Biochemist: The target is a bacterial toxin of the death-on-curing family, from a type II toxin-antitoxin system, and the binder is a nanobody.

Target: MRLIYFTSDYAIKIHDKIIEISGGREGIKDFGNIDSPLHHIQNDDYYPTFEEKLTHLIFSFNKFHAFNDGNKRTSIAMGAFFLEVNGLEPEFDY

Starting nanobody: EVQLLESGGGEVQPGGSLRLSCAASGFTVSDYYMSWYRQAPGKQREWVSVILPSGRTYYAESVKGRFTISRDNAKNTLYLQMSSLRAEDTAVYYCAKHKVIDDVGNIIYWGQGTLVTVKP

Computed backbone of the complex, before any changes:
């Protein structure tokens, strides 16, 4: 099954929308912490299952401080969207 | 064999300008997300700017409006035009190539750096 992966540009748009809606400081703190996990999860040798890819995606965006603010909120949204775009419904998909 | 060679650093007065260059070999600059990072003495390395393959750019808030990232695809070279320089911009500046993780786990390839000193 081919998975749909996010670009770094899309991840930034998700973050920026979250800040717009719910507040916080704008801006990217470290672009490498956006780009690297988005590319890492595409490597099936390191992340062979969807669940491993999803786990690393959420963990990385929660903990690596890619943005000045909103990192936890962004990680949750990205996890939910990663499930949704790949046809896998989140536990609370409304 | 990826190689990144920064140049253009030097001493400059506050309010001055410099252009940094990063000559790349072993890959095509326009195929990758390319960044500038910097490291001031005693501080952690911090991200400055990125240019995407599409040509879209992003900047750290501390440099937005003063720095411009660009590239020359014919010369396979990345640039950072710095203006309105301040004392806090003093650092070693590094060119960086972003990539998909390789077999040994490398994510970012770094140049050796070029020193920018802003003196009163």

Where is the site?

Structural biologist: On helices and loops around target Ser8 to Ile12 and Ile28 to Asn43. Numbering runs sequentially along each chain, without an antibody scheme. All structures and outcomes here are computed, not measured.

Biochemist: Each trial is compared with the best design so far, the baseline. If Val104→Phe were built, would it beat the starting design?

Structural biologist: Probably not; they're predicted to be even. Neither side chain at this CDR3 position keeps in contact with the target, so valine stays.

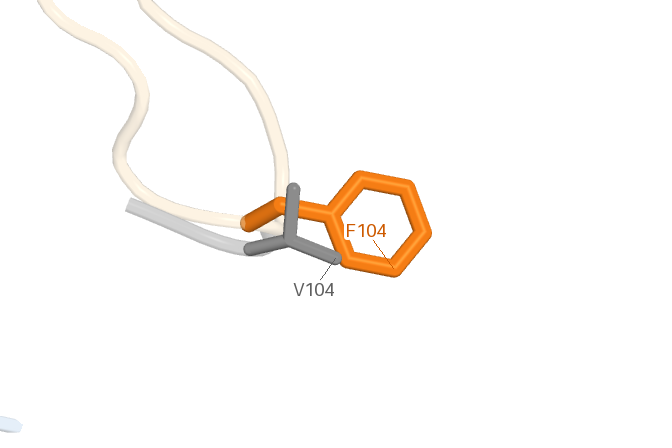
Val104→Phe, old binder overlaid on the new pose, with the old side chain gray, the new orange, and no target residue (otherwise blue) near enough to draw. Here and below, any dashes link polar atoms that lie close in one sampled model; the text goes by what most predictions agree on, which may be fewer bonds.

Biochemist: Describe the consequence of Ile107→Asp.

Structural biologist: Improvement, and a large one, as modelled. In CDR3, isoleucine rests against target Ser36 and His40. Aspartate still touches His40 and hydrogen-bonds to it, suggesting this polar patch prefers a polar partner. Binder His98 loses contact with target Asp35. Asp107 joins the baseline.

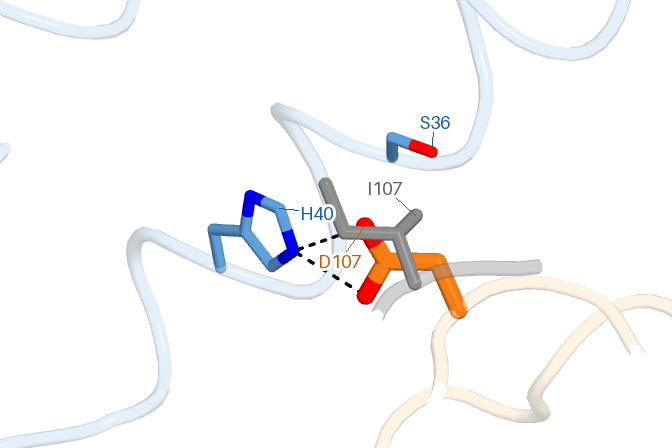
Ile107→Asp beside target Ser36 and His40.

Biochemist: Is Val104→Arg harmful or helpful?

Structural biologist: Neither, the prediction suggests. Valine has no lasting contact and arginine only grazes target Tyr46, so the baseline stands.

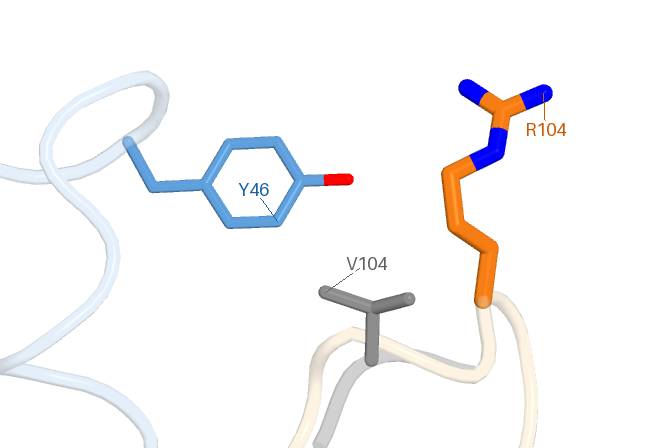
Val104→Arg near target Tyr46, old binder overlaid on the new pose.

Biochemist: Would Asp107→Leu tighten or loosen the grip?

Structural biologist: Loosen it, by prediction. Leucine leans on target His39, and binder His98 regains target Asp35, but the hydrogen bond to target His40 disappears. Leucine roughly shares aspartate's shape, so polarity seems to matter.

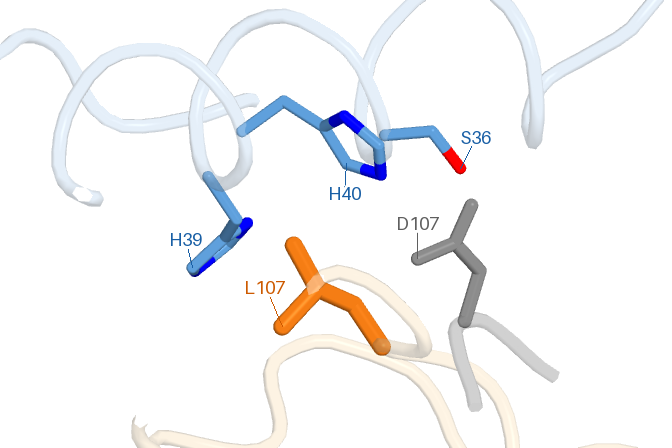
Asp107→Leu with target Ser36, His39 and His40.

Biochemist: Would an Asp107→Trp variant outdo the baseline?

Structural biologist: Probably not; it's expected to fall short. Tryptophan leaves target His40 to lie across Gly32, Asp35 and Ser36, hydrogen-bonding to the serine. Binder His98 gains a hydrogen bond to target Asp35, but framework Tyr37 loses its bonds to target Asp30 and the Gly32 backbone. The bulky ring may shift how the nanobody sits.

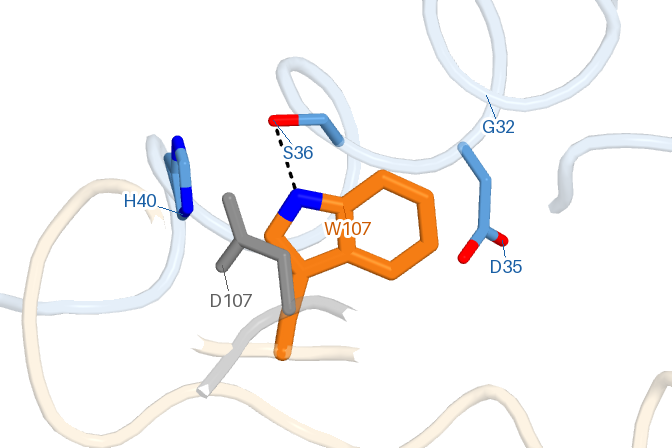
Asp107→Trp with target Gly32, Asp35, Ser36 and His40.

Biochemist: A verdict on Arg56→Ser, Lys99→Asn and Asp107→Gln together?

Structural biologist: Decline, as computed. In CDR2, serine forfeits arginine's salt bridge to target Asp9. In CDR3, Asn99 touches target His39 as lysine does, while Gln107 loses hold of target His40. Either loss could matter, but this trial cannot separate the changes.

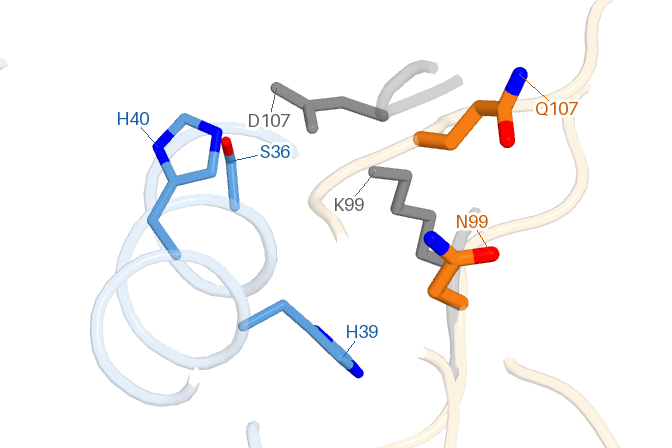
Lys99→Asn and Asp107→Gln with target Ser36, His39 and His40.

Biochemist: Does Tyr58→Ile help or harm?

Structural biologist: Neither, in the model. This CDR2 tyrosine hydrogen-bonds to target Asp9 and meets Ile12 and Ile28; isoleucine keeps only Ile28. New contacts may compensate: binder Tyr33 bonds to the target's Asp9 backbone, binder Arg56 pairs with target Asp16, and binder Ile101 reaches target His39. Tyrosine stays.

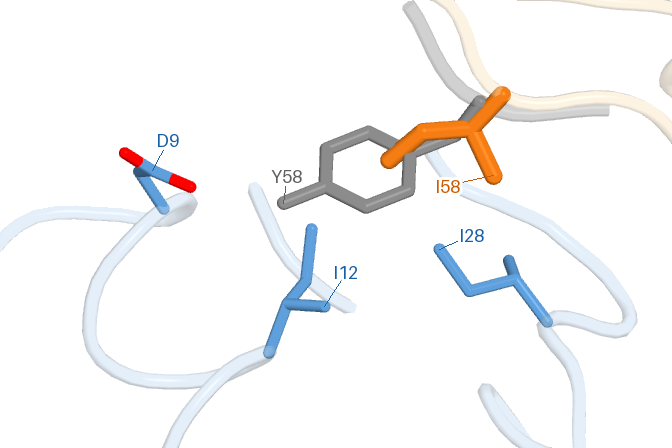
Tyr58→Ile with target Asp9, Ile12 and Ile28.

Biochemist: Would Val50→Glu make the hold tighter or looser?

Structural biologist: Much looser, it's predicted. This CDR2 valine sits against target Phe31, and the variant has no reliable pose. Burying a charge beside that hydrophobic ring is probably costly.

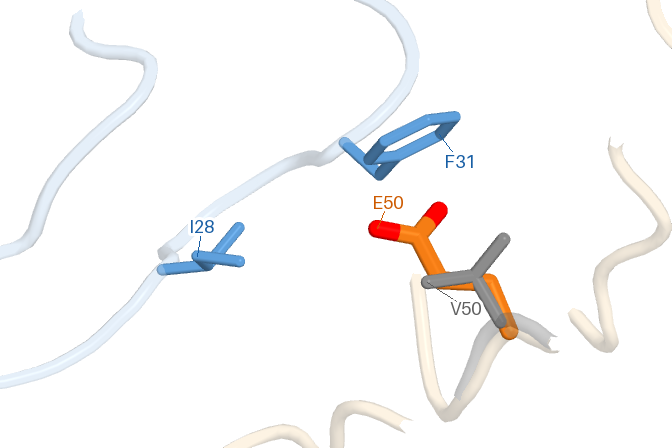
Val50→Glu, overlaid on the earlier pose, with target Ile28 and Phe31.

Biochemist: Suppose Tyr33→Phe were made. Would it beat the baseline?

Structural biologist: Probably not; it's computed to fall far short. In CDR1, tyrosine contacts target Ser8 and Phe31. Without its hydroxyl, the nanobody cannot be placed with confidence. Those contacts don't explain so large an effect.

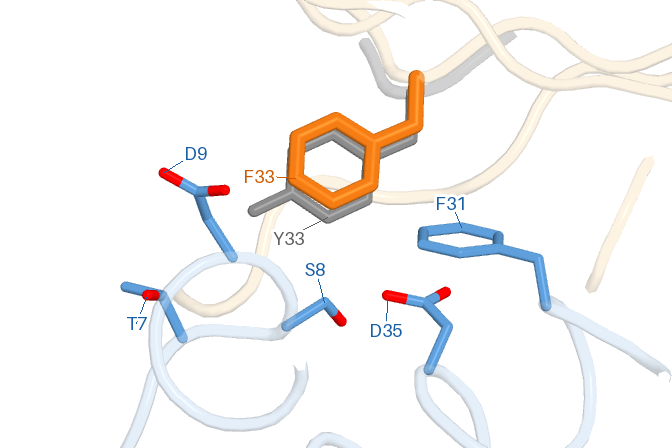
Tyr33→Phe with target Ser8, Asp9, Phe31 and Asp35.

Biochemist: Sum up Asp107→Pro.

Structural biologist: Decline, by prediction. Proline loses the hydrogen bond to target His40 and finds no stable partner. Binder Trp47 picks up target Lys29, and binder Val104 meets target Asn43, apparently without making up the loss.

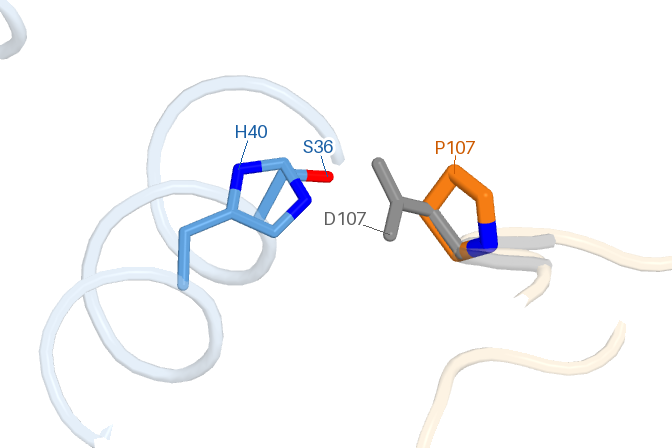
Asp107→Pro beside target Ser36 and His40.

Biochemist: Are Leu52→Tyr, Tyr58→Asp and His98→Pro together harmful or helpful?

Structural biologist: Very harmful, as modelled. In the baseline, CDR2's Leu52 touches target Asp9, binder Tyr58 spans target Asp9, Ile12 and Ile28, and CDR3's His98 meets target Phe31. No trustworthy pose emerges afterward. The new aspartate might repel target Asp9, or proline might distort CDR3, but no change is isolated.

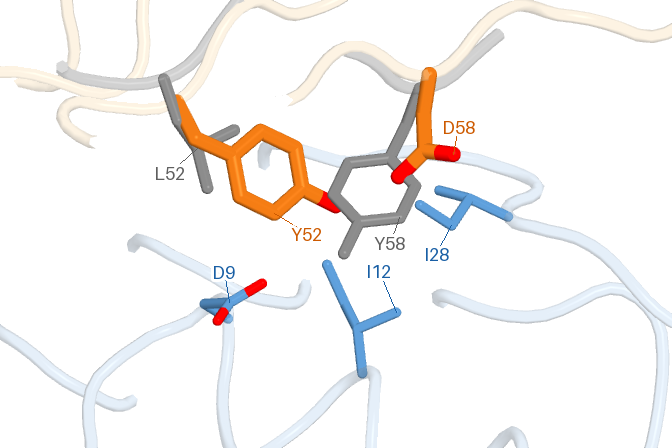
Tyr58→Asp and Leu52→Tyr with target Asp9, Ile12 and Ile28.

Biochemist: Would Val50→Tyr, His98→Pro and Asp103→Lys tighten or loosen the grip?

Structural biologist: Loosen it greatly, the prediction says. Binder Val50 and His98 both contact target Phe31 beforehand, while CDR3's Asp103 has no regular partner. The variant's placement is uncertain. Disturbed packing around that ring is plausible, though the blame can't be divided.

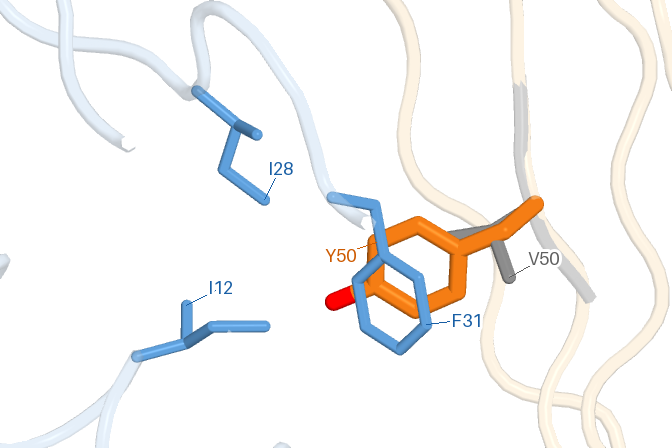
Val50→Tyr, overlaid on the earlier pose, with target Ile12, Ile28 and Phe31.

Biochemist: Would a variant with Leu52→Phe, Val100→Gly and Val104→Arg beat the baseline?

Structural biologist: Most likely, yes; it's predicted to bind better. Phe52 keeps leucine's contact with target Asp9 and adds Phe31. In CDR3, Gly100 only brushes target His39, losing valine's backbone hydrogen bond, and position 104 remains unengaged. Binder Tyr58 loses its bond to target Asp9. The meeting of aromatic rings may explain the gain, but it isn't tested alone. All three changes enter the baseline.

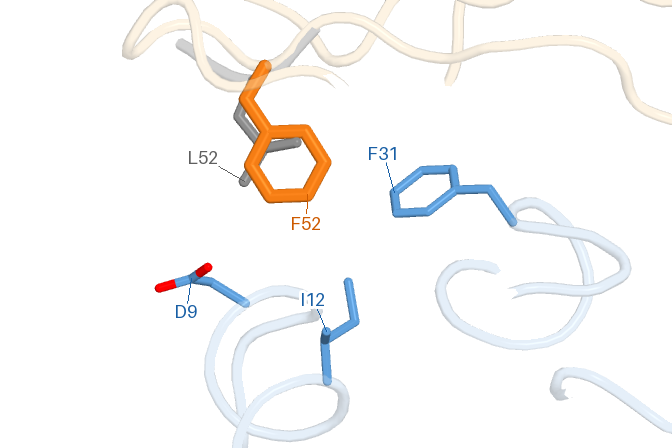
Leu52→Phe with target Asp9, Ile12 and Phe31.

Biochemist: Your word for Phe52→Leu, Lys99→Pro and Asn106→Pro?

Structural biologist: Decline, in the model. Leu52 keeps target Asp9 but gives up Phe31. Pro99 still touches target His39 but lacks lysine's backbone hydrogen bond to it. These losses may outweigh the gains: CDR3's Pro106 reaches target His40, unlike asparagine, and binder Tyr58 bonds to target Asp9 again.

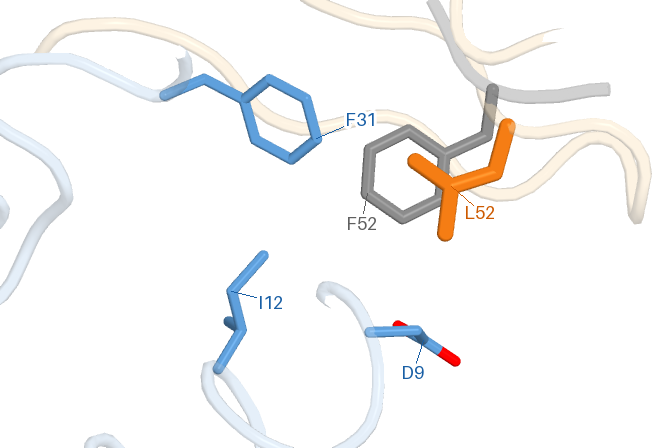
Phe52→Leu with target Asp9, Ile12 and Phe31.

Biochemist: Is Asn106→Pro alone harmful or helpful?

Structural biologist: Helpful, by prediction, and it joins the baseline. Here neither residue holds a target contact, though binder Ile101 now settles against target His39. Proline restricts the backbone and may steady CDR3. The previous decline therefore probably involves the changes at 52 or 99.

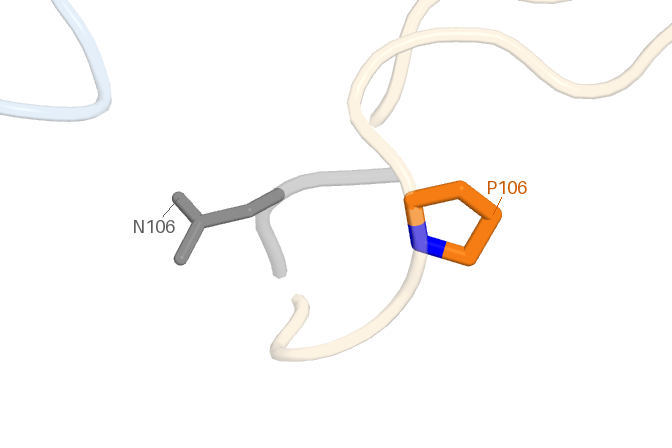
Asn106→Pro, old binder overlaid on the new pose, with no target residue near enough to draw.

Biochemist: On this baseline, would Asp107→Pro tighten or loosen the grip?

Structural biologist: Loosen it sharply, as computed. Aspartate now nestles against target Ser36 and His40 and hydrogen-bonds to both. Proline merely skims them, and a new contact between binder Ile101 and target Gln42 doesn't appear to compensate.

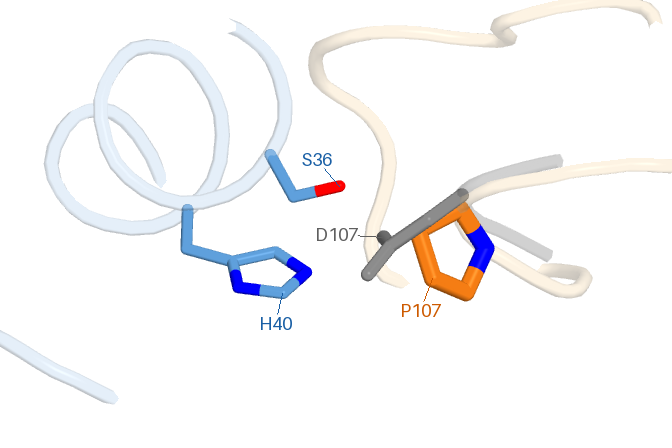
Asp107→Pro with target Ser36 and His40.

Biochemist: Which design is best overall?

Structural biologist: The one carrying Leu52→Phe, Val100→Gly, Val104→Arg, Asn106→Pro and Ile107→Asp. It is predicted to bind far better than the start, with a confidently modelled interface.

Its sequence: EVQLLESGGGEVQPGGSLRLSCAASGFTVSDYYMSWYRQAPGKQREWVSVIFPSGRTYYAESVKGRFTISRDNAKNTLYLQMSSLRAEDTAVYYCAKHKGIDDRGPDIYWGQGTLVTVKP

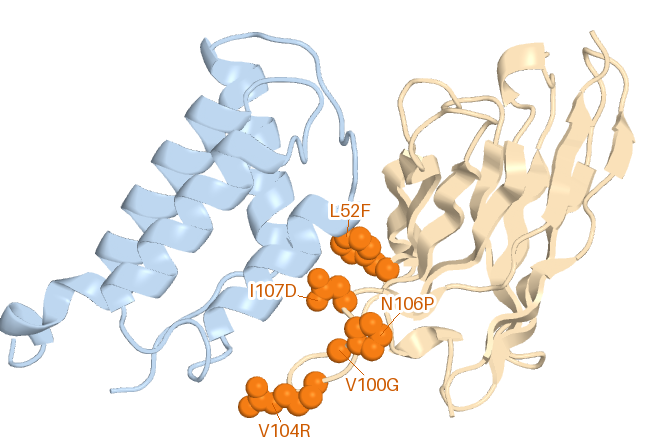
The final complex, target pale blue and binder pale orange, with side chains that differ from the start as orange spheres.

Biochemist: So what does this target want from a binder?

Structural biologist: The predictions favor surrounding target Phe31 with binder Tyr33, Trp47, Val50, Phe52 and His98. Position 33 prefers tyrosine with its hydroxyl, and 50 seems to suit a small hydrophobic residue. Phenylalanine at 52 is supported only alongside other changes.

They also favor polar anchors, most clearly the short, acidic Asp107 at target Ser36 and His40. Binder Tyr37 bonds to target Asp30 and Gly32, binder Arg56 pairs with target Asp9, and the binder's Lys99 backbone holds target His39. Proline suits binder position 106, while 104 tolerates quite different residues and 58 accepts isoleucine.

They disfavor hydrophobic residues or proline at 107, glutamate at 50 and phenylalanine at 33. Tyrosine at 50 and proline at 98 or 99 are suspect too, though seen only in combinations.